# Fitting a minibinder to an ankyrin repeat surface

Our starting design is a helical minibinder of 94 residues, and its target is a stretch of three ankyrin repeats from Actinomycetes.

Target: MSGYWTPAPHAVEQEDAETLARLLAAGSDPDEVFGDMTLLTHAIDVEGDGALQSRGPLTVHTTAALPAFGADPEPADPGGRTPVDMAKHDGHDLATRLLHTHIGRRAAHGG

Starting design: SGEEKEEAEEILEILKNTPDEKLEEKVDEIRSIVESIKGKVDDLPHSEILKEEIKEPIEEILRRLELVKNEPDNPSYKRALRRKARVLAGLLNQ

This is the structural model for those sequences.
Amino acid sequence: MSGYWTPAPHAVEQEDAETLARLLAAGSDPDEVFGDMTLLTHAIDVEGDGALQSRGPLTVHTTAALPAFGADPEPADPGGRTPVDMAKHDGHDLATRLLHTHIGRRAAHGG
Amino acid sequence: SGEEKEEAEEILEILKNTPDEKLEEKVDEIRSIVESIKGKVDDLPHSEILKEEIKEPIEEILRRLELVKNEPDNPSYKRALRRKARVLAGLLNQ
């Protein structure tokens, strides 16, 4: 009977990477959809907003945890946004490189 | 009922069809819909815990709408508004 926030989207919205990682390690679906966002596009959205507002360096805390636990870095979320396109639009070079690294790893295993 | 769910989707549709440079012109329309959702939350057949979780993003959306109207040159407020509308839709779409 916990609240309506599923724990993983809540952790992403709060930029709580430790809680997110614990939930993923405990079996939470890394591709969970909430509000037309995957956890990954949700994470990129939150982290891009933080950098835009602060004019400081972007972080990859929650964004990094998701592919590490098996989130698919390529597909668009139901809202039509892909992780790479969002990271590029934000000028988030570190997230873009992180995503490309995981995409490359998955292609090498599929190839 | 599903009225509040449909209203949340209407907000998302307005936002999807409104570029950032025109978003301040939609603030009053979005606020009206959000206030309508707010008025229905206490009557939802859910626990008080769930109702309080729905109220938080509602209040954040209302705050962000005023920030967008008052400071239309700040893209962070517009981005946060869009994200919180998606959060509200996610909460209402059980």

Every structure and every change in binding here comes from computation, with no measurement to confirm it.

The binder sits mainly on its helix 4, where R79, R83, K84 and R86 form salt bridges with an acidic patch made of target E13, D45, D49 and D90. Further along, binder V87 and L91 cover an aromatic patch, target W5 and F34. From helix 3, binder L50 and E53 rest against target G3.

## Helices 3 and 4

Problem: Tell me if combining S76K, R86L, V87M and Q94F compromises binding.

Solution: Yes, predicted binding is compromised. The binder docks differently, with K76 reaching target D90. Binder L86 loses the arginine's salt bridge to target D45, M87 leaves target F34 for E13, and F94 finds no lasting partner.

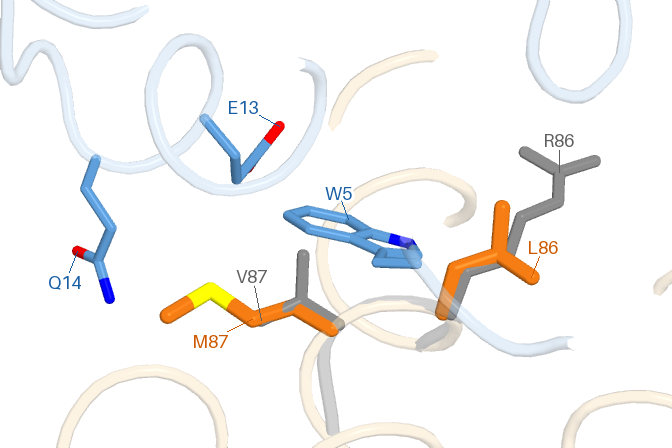
R86L and V87M near target W5, E13 and Q14, with the old binder overlaid on the new pose, old side chains gray, new ones orange and target residues blue. Here and below, any dashes link polar atoms that lie close in one sampled model; the text goes by what most predictions agree on, which may be fewer bonds.

Problem: Which better describes the I49E mutant: a stronger binder than the running best, or a weaker one?

Solution: A weaker one, by prediction. Binder I49 only grazes target G3, so its contacts do not explain why the mutant has no reliable placement.

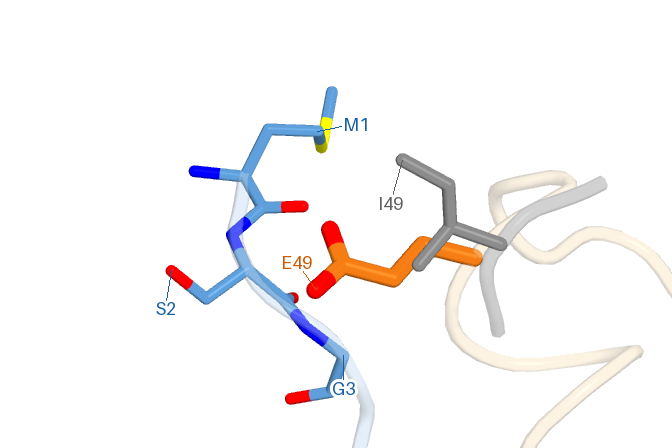
I49E overlaid on the earlier pose, near target M1, S2 and G3.

Problem: I need a binder at least as good as the running best. Does E53V with R83Y clear that bar?

Solution: No, it is predicted to fall far short, and its docking is uncertain. Binder E53 lies against target G3 and W5, while R83 bridges target E13, D45 and D49. Removing that positive charge is plausibly costly, though the replacements are not tested separately.

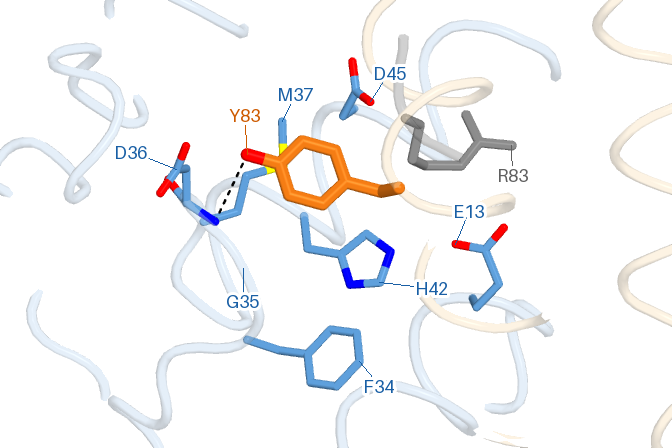
R83Y among target E13, M37, H42 and D45.

Problem: Does G90F compromise binding?

Solution: Yes, severely in the prediction, which settles on no clear pose. Binder G90 just brushes target F34 and G35, and a bulky ring may lack room in this arrangement.

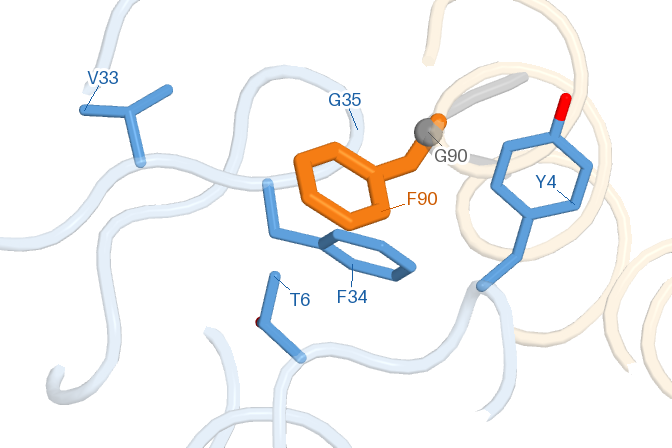
G90F overlaid on the earlier pose, near target Y4, F34 and G35.

Problem: Is the mutant with L50Y, E56I, S76Y and L91N stronger or weaker than the running best?

Solution: Far weaker, as modelled, with no dependable placement. Binder L50 and S76 touch target G3 and L52 respectively, and E56 has no steady partner. Binder L91 covers target W5 and F34, which polar asparagine probably suits poorly, but any of the four could contribute.

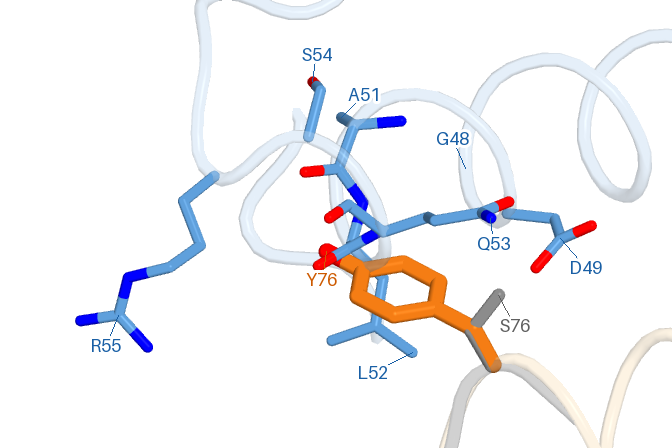
S76Y overlaid on the earlier pose, near target D49, L52 and Q53.

Problem: Does S76T with A80S at least match the running best?

Solution: No, its predicted binding falls short, and the pose becomes uncertain. Binder S76 meets target L52, and A80 skims target D49. These light contacts offer no clear explanation.

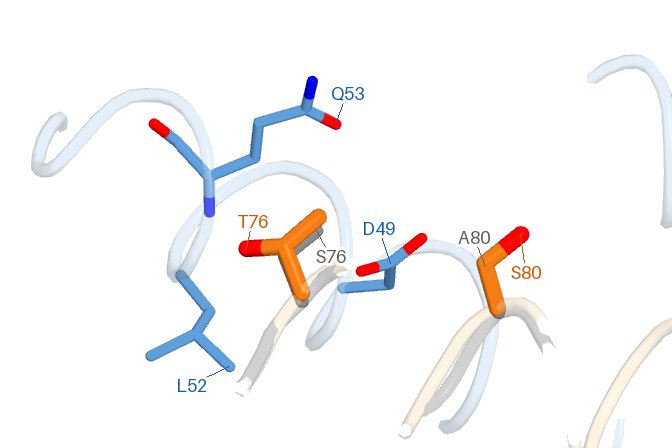
S76T and A80S overlaid on the earlier pose, beside target D49, L52 and Q53.

Problem: Tell me if R79K with R86E compromises binding.

Solution: Yes, computed binding drops sharply, leaving no convincing pose. Both binder arginines pair with target D45, and R79 also with target D90. Lysine keeps the charge with less reach, while glutamate may be repelled by the acidic patch.

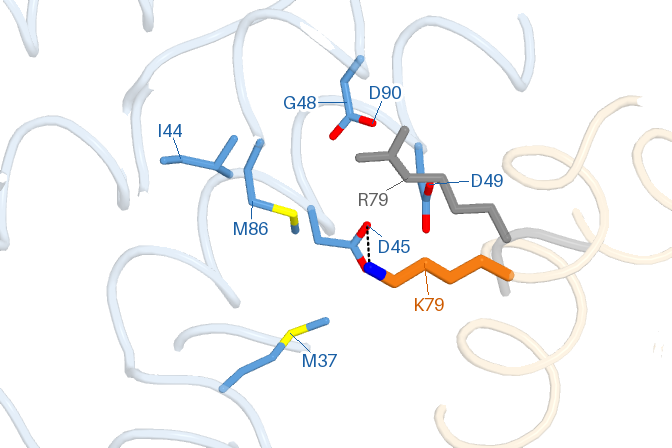
R79K near target D45, G48, D49 and D90.

Problem: Does I49E with R86F make a stronger binder than the running best, or a weaker one?

Solution: A stronger one in the prediction, and both replacements carry forward. Binder F86 gives up the salt bridge to target D45 and lies against target F34, G35 and D36. Since I49E alone fares worse and E49 holds no steady contact here, the ring is the likely source of the gain.

The pose shifts too. Binder D20 and R64 gain salt bridges to target R81 and D49 respectively, and S76 hydrogen bonds to target D90. Binder V87 and L91 leave target F34, and R79 loses its hydrogen bond to the backbone of target D45.

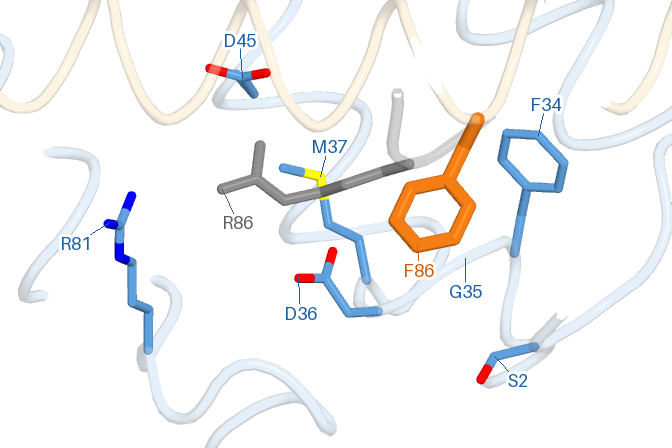
R86F beside target F34, G35, D36 and D45.

## The acidic patch and its surroundings

Problem: I need to match the running best or beat it. Do R63N, L67N, V87I and G90V together clear that bar?

Solution: No, the mutant is predicted to fall short. Both asparagines hydrogen bond to target Q53, I87 adds target F34, and V90 meets target Y4. However, binder R83 loses packing against target H42 and D45, and F86 against target D36, which may outweigh those additions.

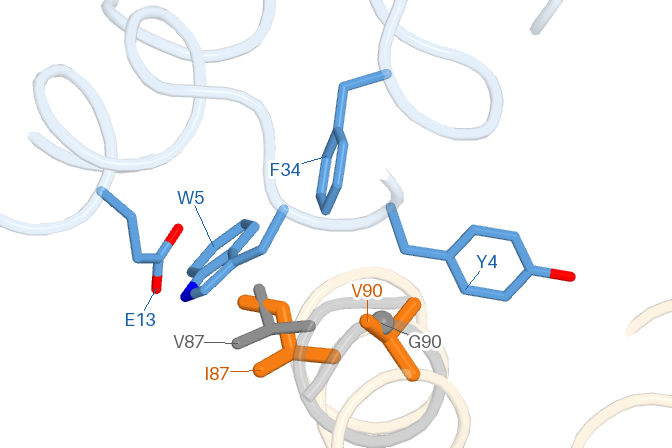
V87I and G90V near target Y4, W5, E13 and F34.

Problem: Does E9A with K84E compromise binding?

Solution: Yes, modelled binding suffers greatly, and no pose is trustworthy. Binder E9 scarcely reaches target M1, but K84 forms a salt bridge with target E13. Reversing that charge probably turns attraction into repulsion.

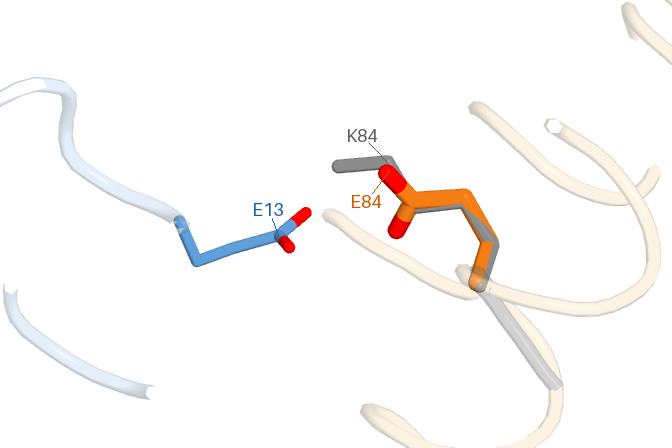
K84E overlaid on the earlier pose, opposite target E13.

Problem: Which describes the R64Y mutant: stronger than the running best, or weaker?

Solution: Much weaker, by prediction, with its docking unresolved. In the shifted pose, binder R64 pairs with target D49 and leans on target Q53. Neutral tyrosine cannot make that salt bridge, which suggests the charge matters here.

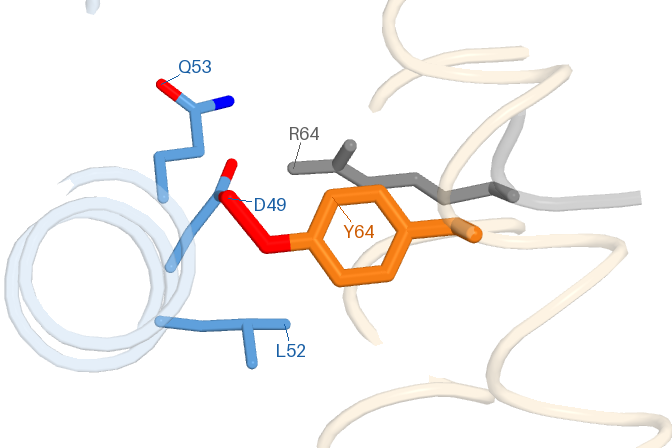
R64Y near target D49, L52 and Q53.

Problem: Is R63H with R83K at least as good as the running best?

Solution: No, it is computed to be far worse and lacks a reliable pose. Binder R63 only grazes target Q53, whereas R83 joins target E13, D45 and D49. Arginine's broad guanidinium group can serve several acids at once, which lysine probably does less well.

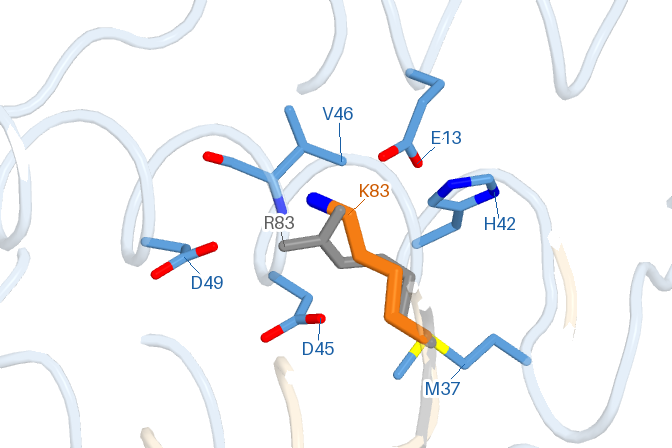
R83K overlaid on the earlier pose, among target E13, D45 and D49.

Problem: Tell me if R79N compromises binding.

Solution: It doesn't; it strengthens predicted binding and becomes the running best. Binder R79 bridges target D45 and D90 but also sits near the positive target R81. Asparagine touches this area only lightly, while binder R82 gains a salt bridge to target D36 and R83 packs against target E13. Less repulsion and these new contacts may repay the lost bridges.

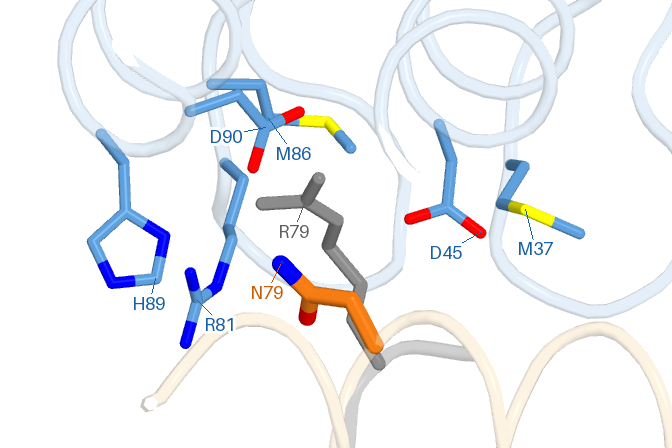
R79N near target D45, R81, M86 and D90.

## The near end of helix 4

Problem: Do R63N, L67N, S76I and N79R together give a stronger binder or a weaker one?

Solution: A stronger one, as modelled, and all four carry forward. Binder N67 hydrogen bonds to target Q53, which N63 merely brushes. Binder I76 trades serine's hydrogen bond for packing against target D49, L52 and D90, plausibly suiting the nonpolar leucine. Binder R79 regains its bridges to target D45 and D90, while R82 loses its own to target D36. Removing R79 has just helped, so we cannot assume its return causes this gain.

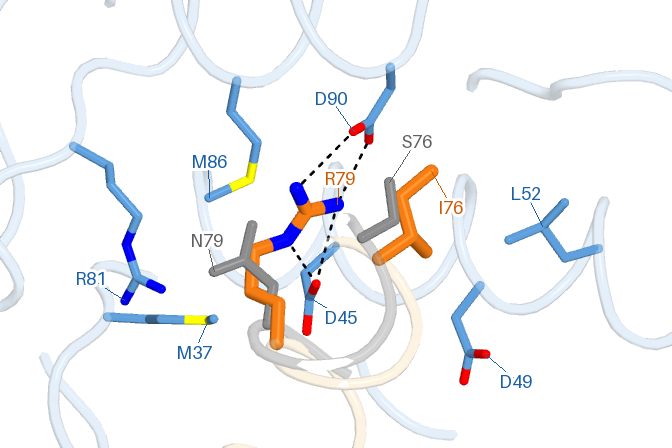
N79R and S76I beside target D45, D49, L52 and D90.

Problem: I need a binder no worse than the running best. Does P75D qualify?

Solution: Yes, predicted binding is about the same. Binder D75 touches target H89, where proline has no steady contact, but this brings no clear benefit and the running best keeps P75.

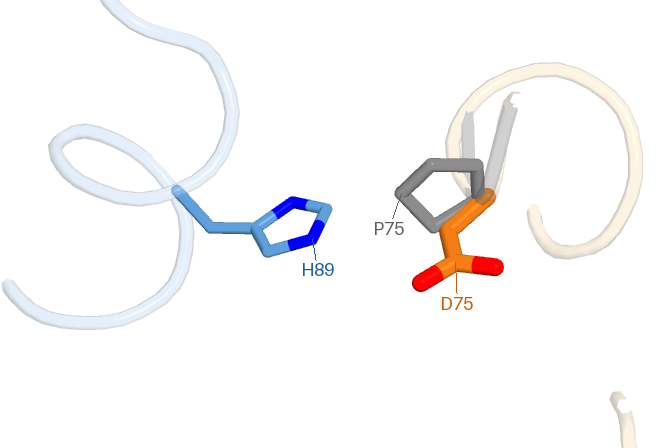
P75D beside target H89.

## The aromatic patch and the length of helix 4

Problem: Tell me if combining P75D, F86Y, V87I and G90F compromises binding.

Solution: It doesn't; predicted binding improves, and all four are kept. Binder Y86 holds target F34 and G35 but releases D36, I87 and F90 both gain target F34, and D75 meets target H89. Binder S47 and E53 add hydrogen bonds to target Y4 and S2 respectively.

Enclosing target F34 in nonpolar side chains plausibly helps, though no replacement is isolated. Recall that G90F alone fares very badly in the starting design, so its value appears to depend on the pose and its neighbours.

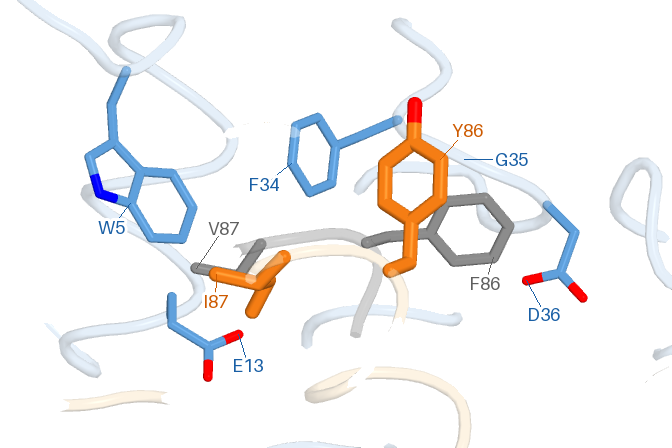
V87I and F86Y near target W5, E13, F34 and G35.

Problem: Is I76E with L91K stronger than the running best, or weaker?

Solution: Far weaker, by prediction. Binder E76 brings a negative charge beside target D90, K91 loses leucine's hold on target W5, and the hydrogen bonds to target Y4 and S2 disappear. Either charged side chain could be responsible.

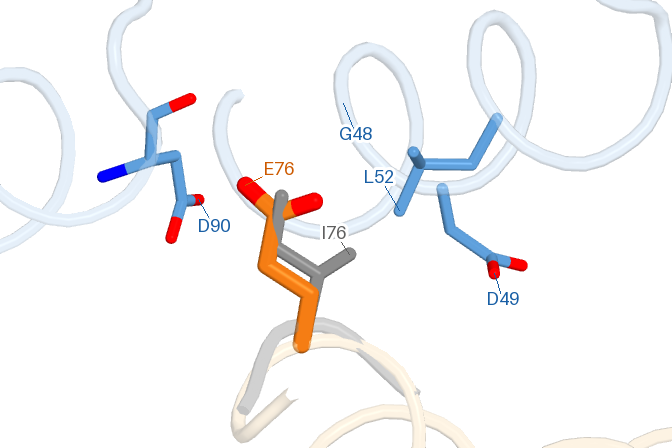
I76E near target G48, D49, L52 and D90.

Problem: Does D75E with R83K clear the bar set by the running best?

Solution: No, its computed binding falls short. Binder E75 lets go of target H89. Binder K83 keeps salt bridges to target E13 and D45 but misses D49, along with the packing against target M37 and V46. Again, charge alone seems an incomplete substitute for arginine.

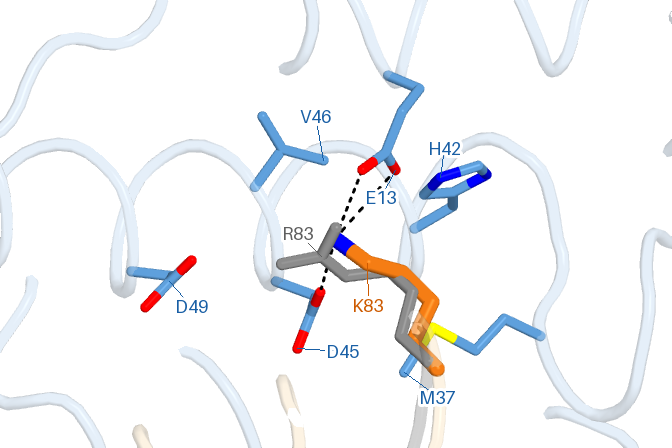
R83K among target E13, M37, D45, V46 and D49.

Problem: Does F90V compromise binding?

Solution: Yes, binding is predicted to weaken. Binder V90 touches target W5 and F34, but L91 loses target W5, S47 its hydrogen bond to target Y4, and R83 its packing against target D45. The larger ring may seat the binder in a way that supports these other contacts.

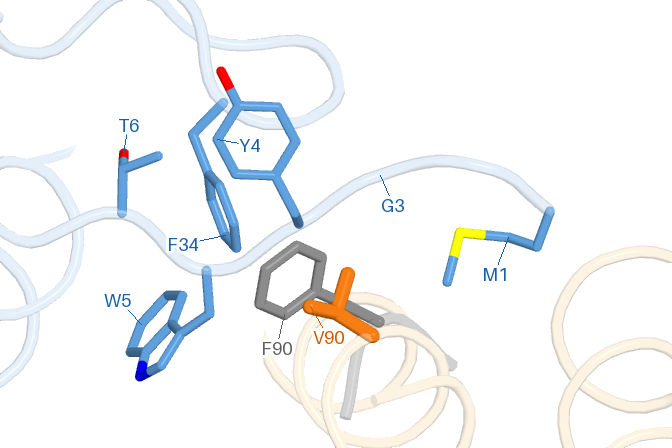
F90V near target Y4, W5 and F34.

## The whole interface

The best design overall carries I49E, R63N, L67N, P75D, S76I, R86Y, V87I and G90F. It is predicted to bind far better than the start, with a confidently modelled interface.

Final design: SGEEKEEAEEILEILKNTPDEKLEEKVDEIRSIVESIKGKVDDLPHSEELKEEIKEPIEEILNRLENVKNEPDNDIYKRALRRKAYILAFLLNQ

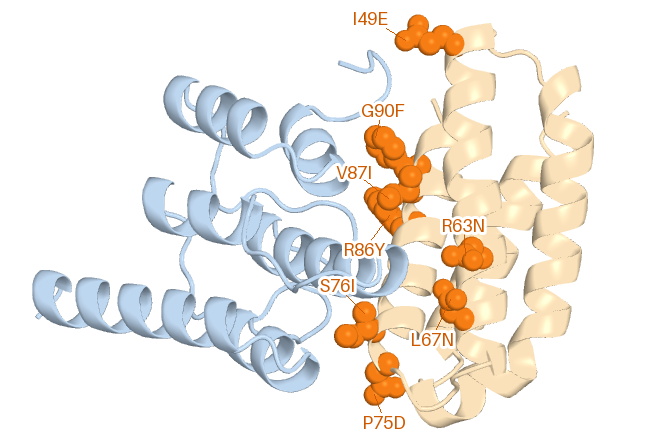
The final complex, with the target pale blue, the binder pale orange and side chains that differ from the start as orange spheres.

So what does this target want? At its acidic patch, the predictions favor binder R83 spanning target E13, D45 and D49, supported by R64 facing target D49 and K84 facing target E13. Only R64 is tested alone. Positive charge is not needed everywhere: binder position 79 accepts asparagine, and 86 appears to do better with an aromatic ring.

Around target W5 and F34, the predictions favor rings at binder positions 86 and 90, with aliphatic I87 and L91 alongside. At the other end, the favored design sets nonpolar I76 against target L52 and offers hydrogen bonds from N63 and N67 to target Q53.

The same predictions argue against replacing binder R83, even with lysine, against acids at 76, 84 or 86, and against polar side chains at 91, although all of those warnings come from combined replacements. They also discourage adding F90 to the starting design alone, since the ring pays off only in the reshaped interface.